Student: How does a nanobody grip a site that mixes greasy helix faces, polar side chains and strand backbone? The target is a NIPSNAP domain-containing protein from an unclassified Deinococcus.

Target sequence: MIVVRNIFQLHFGKAKEALPLLKEMAALSPEGSARILADVTGSFYTMVLEITVADMADLETQYRAEVGNPAWSPLYARFTPLVLAGSREIFRIVD

Starting nanobody: DVQLVESGGGSVQAGGSLRLSCAASGRTSGIDLMAWFRQAPGKEREFVVAIVTINGIPSYADSVKGRFTISVDNAKDTVYLQMNSLKPEDTAVYYCAAVRGWFGGSSFRPYWGLGTQVTVSS

The two are predicted to dock like this:
Amino acid sequence: MIVVRNIFQLHFGKAKEALPLLKEMAALSPEGSARILADVTGSFYTMVLEITVADMADLETQYRAEVGNPAWSPLYARFTPLVLAGSREIFRIVD
Amino acid sequence: DVQLVESGGGSVQAGGSLRLSCAASGRTSGIDLMAWFRQAPGKEREFVVAIVTINGIPSYADSVKGRFTISVDNAKDTVYLQMNSLKPEDTAVYYCAAVRGWFGGSSFRPYWGLGTQVTVSS
Repeated sequence: MIVVRNIFQLHFGKAKEALPLLKEMAALSPEGSARILADVTGSFYTMVLEITVADMADLETQYRAEVGNPAWSPLYARFTPLVLAGSREIFRIVD
Repeated sequence: DVQLVESGGGSVQAGGSLRLSCAASGRTSGIDLMAWFRQAPGKEREFVVAIVTINGIPSYADSVKGRFTISVDNAKDTVYLQMNSLKPEDTAVYYCAAVRGWFGGSSFRPYWGLGTQVTVSS
């Protein structure tokens, strides 16, 4: 299993606008595979979309299914202008 | 590292048509979404249409459904917006945007064109 963290630094004051869009995008993922984290400490206006999948091949399969959903592109197109910067971190779950 | 150049804007009477183009150049690999936004004076920039470049699936704002059609020419890295049955409320600066895919890059910031003016008179 791997955990993918999409880390978004939002423009100042944009969290109220960004959060509903990010929630709708997370809802397009398989049930139970996604969650949203926000900063408690560290850089203000940080949101994380965390996705758990089996491996890198399944990640690509899930991405292709998501972009095939007509609901995805309007959400993504409206969300990304609110993002100042982003990064992606991928971890293997060690059992 | 991506540059977007819009063209095809202009003035038309209500009920008329225009065709916008957005040519992408530079480091275009990994761009999975192209979109059009518009901004009327004193208003927020609003979503018009997007197309997923890897599968050609478009999504339209409700205000333009049935009147606007987006298409992509991947060989030329160009998207087109055919705007039919234009209304005065379509008057705006139209901006092209390009976004790298969710997993194709390290930045989620969109690339923007400079915009092209569309004016629809009654």

Tutor: Nonpolar surfaces need a close fit, and buried polar groups need partners. Structures and outcomes here are computed, with each effect inferred by comparing modelled interfaces rather than measured. Numbering is sequential along each chain, not by an antibody scheme.

Student: Binder P110, in CDR3, rests against target T80 and P81. Would P110->D outcompete the starting design?

Tutor: No, it is predicted to lose badly. The variant has no reliable pose; a charge probably suits this patch less than proline's rigid, nonpolar ring.

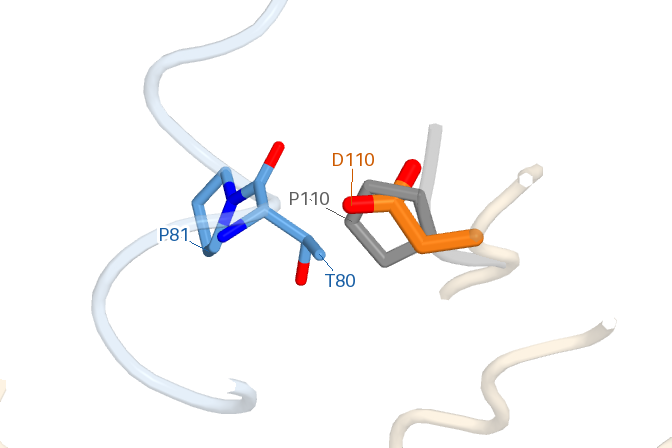
P110->D overlaid on the earlier pose near target T80 and P81, with the old side chain gray, the new orange and target residues blue. In every panel, a dashed line is a polar contact in that particular model; the text counts only contacts that most of the models share.

Student: CDR2's V52 touches target V67 and W72. Tell me if V52->H compromises binding.

Tutor: Yes, in the prediction it does. Histidine keeps V67 but loses W72, and binder I54 slips off V67. The larger polar ring seems a poor match for these hydrophobic neighbours.

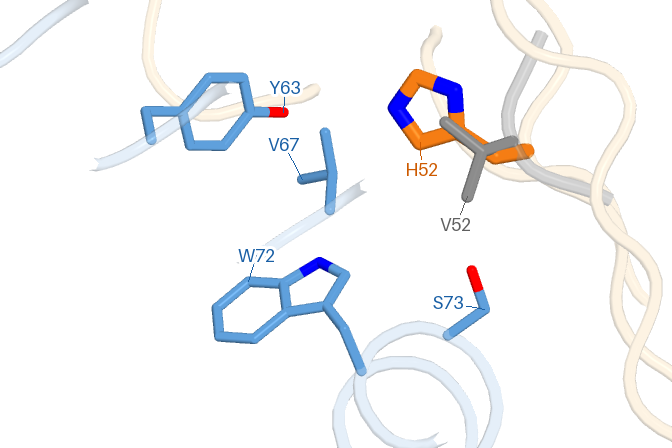
V52->H with target Y63, V67, W72 and S73.

Student: CDR3's F103 contacts target L59 and Y63. Claim: F103->Y and the starting design bind about equally. True or false?

Tutor: False; the variant is predicted to bind better and becomes the current lead. Tyrosine lies against target E60 and hydrogen-bonds to it, which may explain the gain, though binder F108 also picks up target N6.

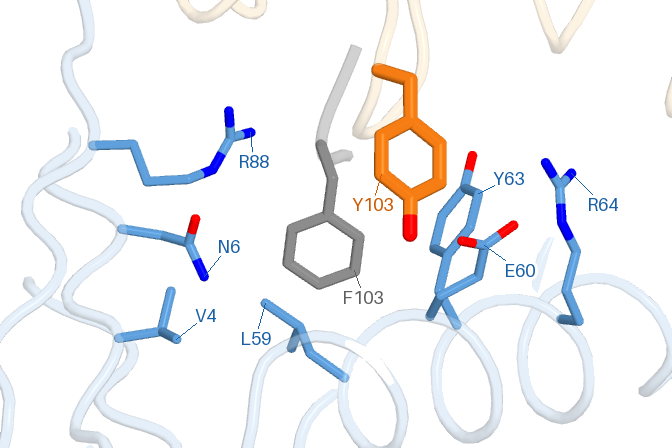
F103->Y with target L59, E60, Y63 and their neighbours.

Student: CDR3's S106 grazes target G86, S87 and R88. Is S106->T a gain-of-affinity mutation?

Tutor: No, it reduces predicted affinity. Threonine brushes only G86 and S87, and binder A50 loses target S73, but these small shifts offer no clear explanation.

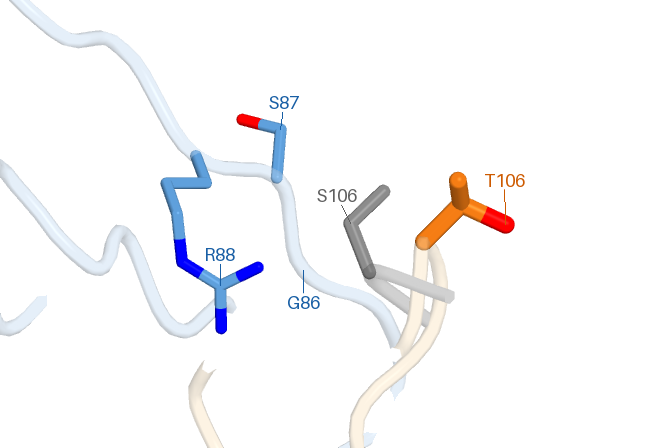
S106->T with target G86, S87 and R88.

Student: CDR2's A50 touches target S73. Would A50->V outcompete the current lead?

Tutor: Yes, the prediction says it would, so V50 is carried forward. Valine reaches target S73, P74 and A77, probably filling space along the helix, although binder L33 and F37 give up A77.

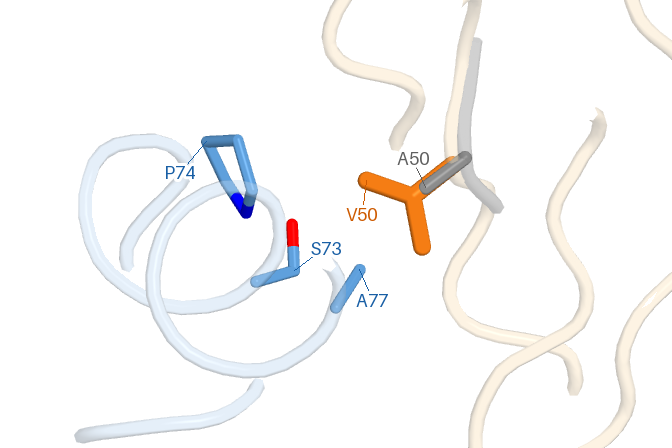
A50->V with target S73, P74 and A77.

Student: In this new background, S106 still skims target G86, S87 and R88. Tell me if S106->T compromises binding now.

Tutor: No, predicted binding is intact. Threonine keeps all three faint contacts, so its earlier penalty may depend on context. With no gain, serine stays.

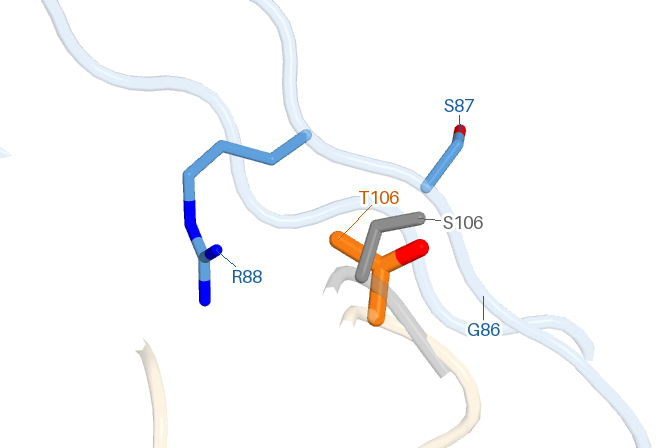
S106->T in the V50 background, with target G86, S87 and R88.

Student: CDR1's D32 touches target Y63 and hydrogen-bonds to it. Claim: D32->N and the current lead bind about equally. True or false?

Tutor: False; the variant is expected to bind worse. Asparagine makes no lasting target contact. The charged carboxylate is probably the better acceptor for tyrosine's hydroxyl.

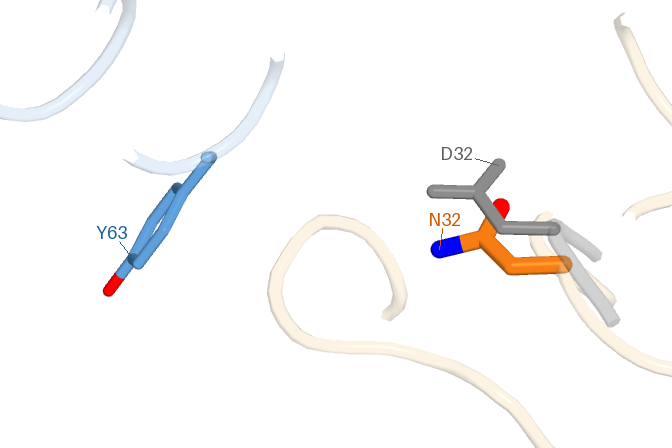
D32->N with target Y63.

Student: CDR3's G104 has no persistent target contact. Is G104->S a gain-of-affinity mutation?

Tutor: No, predicted affinity is about unchanged. Serine finds no partner either, and glycine stays.

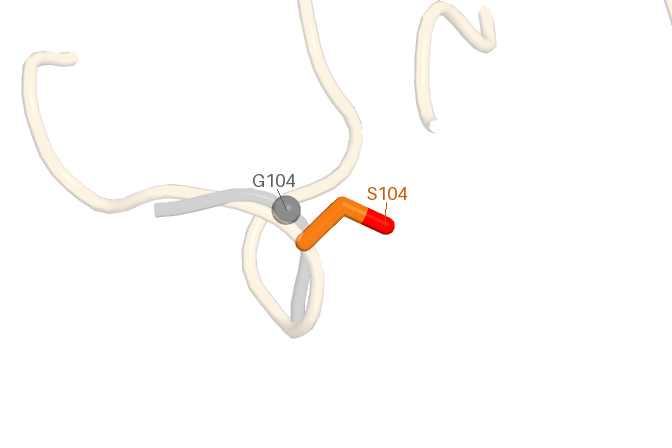
G104->S, with no target residue near enough to draw.

Student: Binder Y103 now touches target E60 and Y63 and hydrogen-bonds to E60's backbone. Would reverting with Y103->F outcompete the current lead?

Tutor: Plausibly not; they look evenly matched in the model. Phenylalanine keeps both contacts without that bond, while binder W102 gains a backbone hydrogen bond to Y63. Tyrosine stays, but its hydroxyl looks dispensable here.

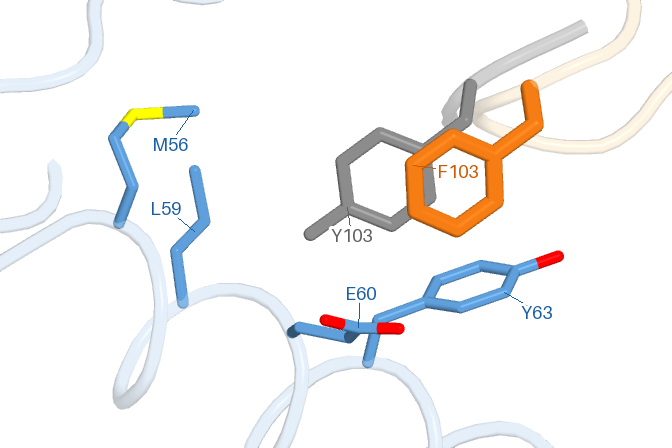
Y103->F with target M56, L59, E60 and Y63.

Student: CDR1's A35 only just reaches target A77. Tell me if A35->V compromises binding.

Tutor: No, modelled binding holds about level. Valine sits more firmly against A77, apparently to little benefit, so alanine remains.

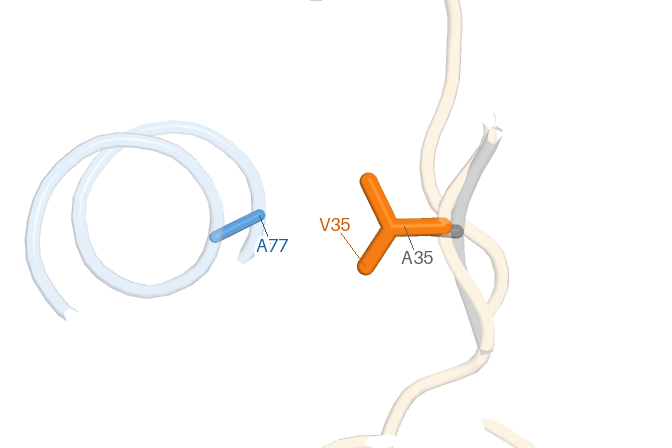
A35->V with target A77.

Student: Binder V50 meets target S73, P74 and A77. Claim: V50->Y and the current lead bind about equally. True or false?

Tutor: False; the variant is predicted to bind far worse, with no dependable pose. The gap seems to have room for valine but not an aromatic ring.

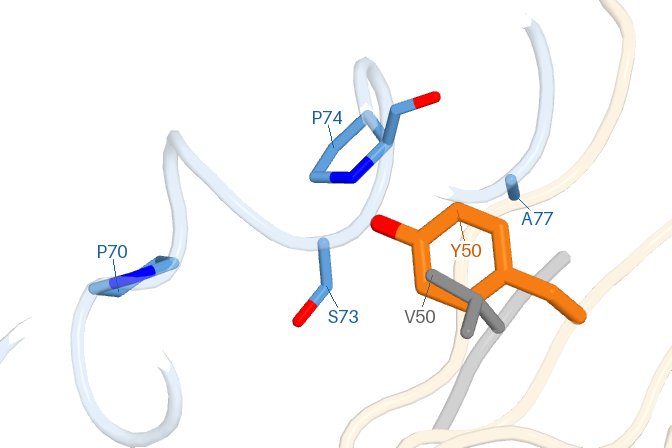
V50->Y with target P70, S73, P74 and A77.

Student: CDR3's V99 leans on target Y76. Is V99->N a gain-of-affinity mutation?

Tutor: Yes, predicted affinity improves, making this the current lead. Asparagine keeps Y76 and adds contact and a hydrogen bond with target T80, whose hydroxyl plausibly suits an amide. Binder S59 also gains a hydrogen bond to target S73.

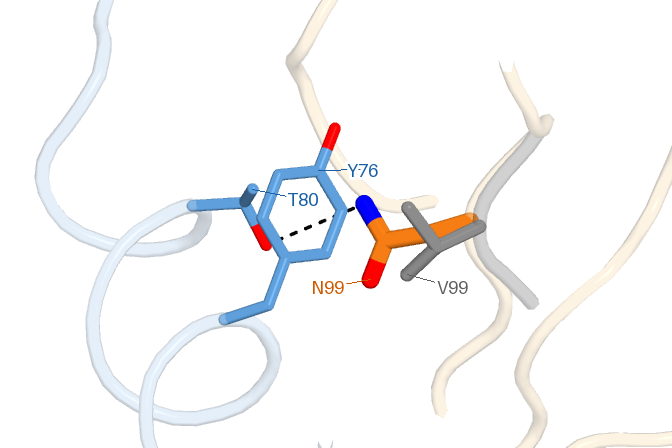
V99->N with target Y76 and T80.

Student: That CDR2 serine also hydrogen-bonds to target P70's backbone and touches P74. Would S59->A outcompete the current lead?

Tutor: Plausibly not; the predictions are about even, and serine stays. Alanine keeps P74 but loses both hydrogen bonds, which may barely repay the cost of displacing water.

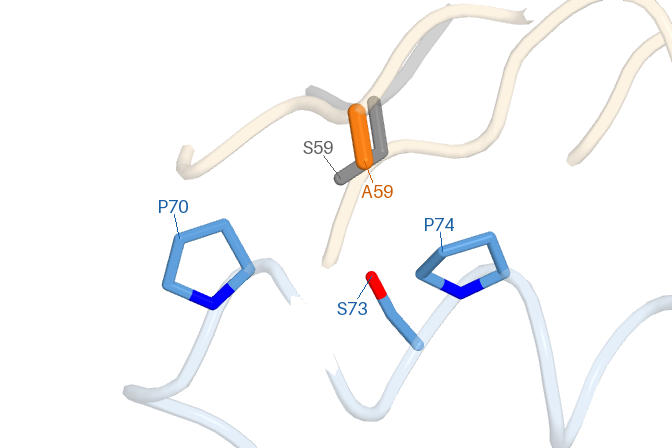
S59->A with target P70, S73 and P74.

Student: In the current lead, binder Y103 has no consistent target contact. Tell me if Y103->F compromises binding here.

Tutor: No, computed binding is much the same. Phenylalanine doesn't engage steadily either, so the hydroxyl likely has little to do. Tyrosine is retained.

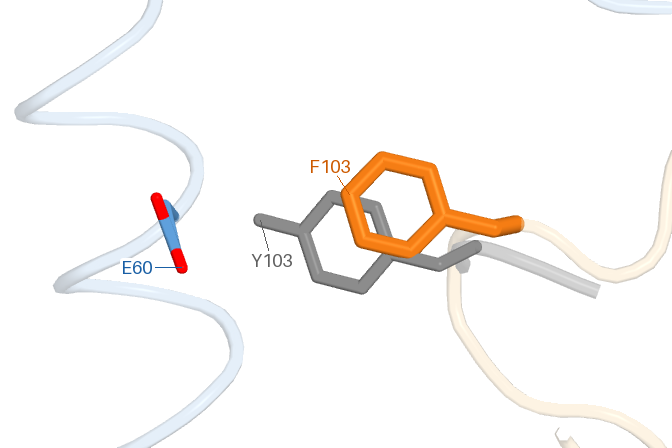
Y103->F in the N99 background, with target E60.

Student: CDR3's W102 now touches only target Y63. Claim: W102->L and the current lead bind about equally. True or false?

Tutor: False; the variant is predicted to bind better and takes over as the current lead. Leucine contacts target L59, Y63 and R88, and its backbone hydrogen-bonds to R88. Binder S106 gains contact with R88, S107 pairs backbone to backbone with target G86, and a close approach of like charges, binder E44 and target E17, disappears. The smaller hydrophobic side chain may let the loop settle against the strand.

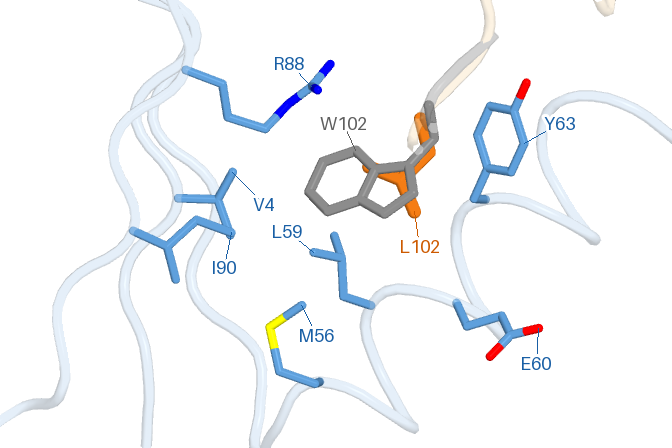
W102->L with target L59, Y63, R88 and their neighbours.

Student: CDR3's F108 lies against target N6, F8, G86, S87 and R88. Is F108->Y a gain-of-affinity mutation?

Tutor: No, predicted affinity hardly moves, so phenylalanine stays. Tyrosine adds hydrogen bonds to N6 and R88, but binder L102 loses its packing against R88, perhaps offsetting them.

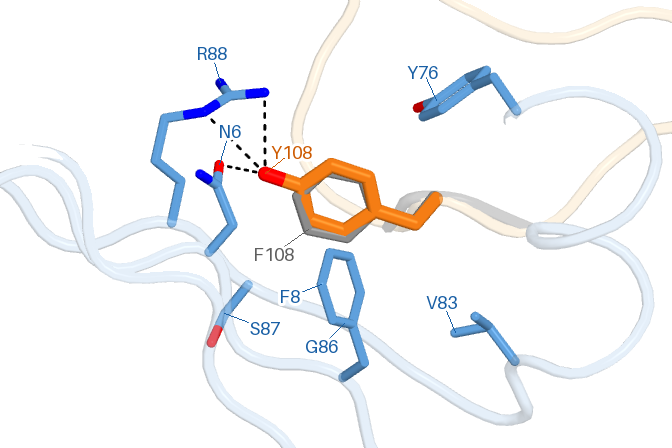
F108->Y with target N6, F8, G86, S87, R88 and their neighbours.

Student: Which design comes out best overall?

Tutor: The one carrying A50->V + V99->N + W102->L + F103->Y. It is predicted to bind far better than the start, with a confidently modelled interface.

Final nanobody: DVQLVESGGGSVQAGGSLRLSCAASGRTSGIDLMAWFRQAPGKEREFVVVIVTINGIPSYADSVKGRFTISVDNAKDTVYLQMNSLKPEDTAVYYCAANRGLYGGSSFRPYWGLGTQVTVSS

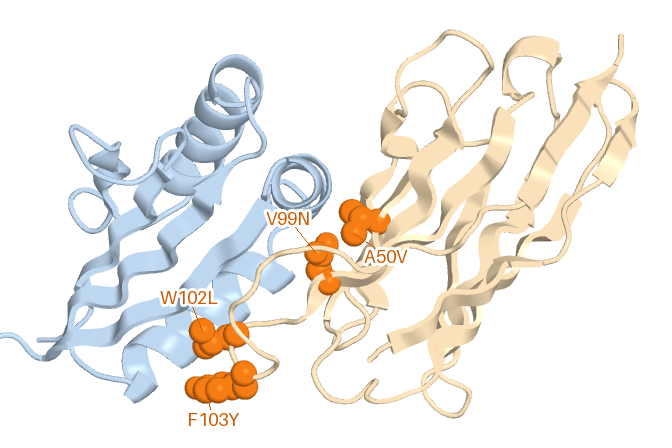
The final complex, with the target pale blue, the binder pale orange and side chains that differ from the start as orange spheres.

Student: What does this target want from a binder?

Tutor: Along its helices, the predictions favor compact nonpolar side chains: binder V50 against target S73, P74 and A77, V52 against V67, P110 against T80 and P81, and L102 against L59 and Y63. Binder L33, F37, F47 and W112 extend that surface. They also favor specific polar partners, binder D32 for target Y63 and N99 for T80. At the strands, CDR3 backbone bonds to target G86 through R88, while binder 108 takes either aromatic ring tested. Binder 103 accepts either too, with tyrosine ahead only early on.

The predictions argue against a large ring at binder 50, histidine at 52, aspartate at 110 and swapping D32 for its neutral amide, and threonine at 106 is neutral at best. An extra contact or hydrogen bond alone does not promise better predicted binding.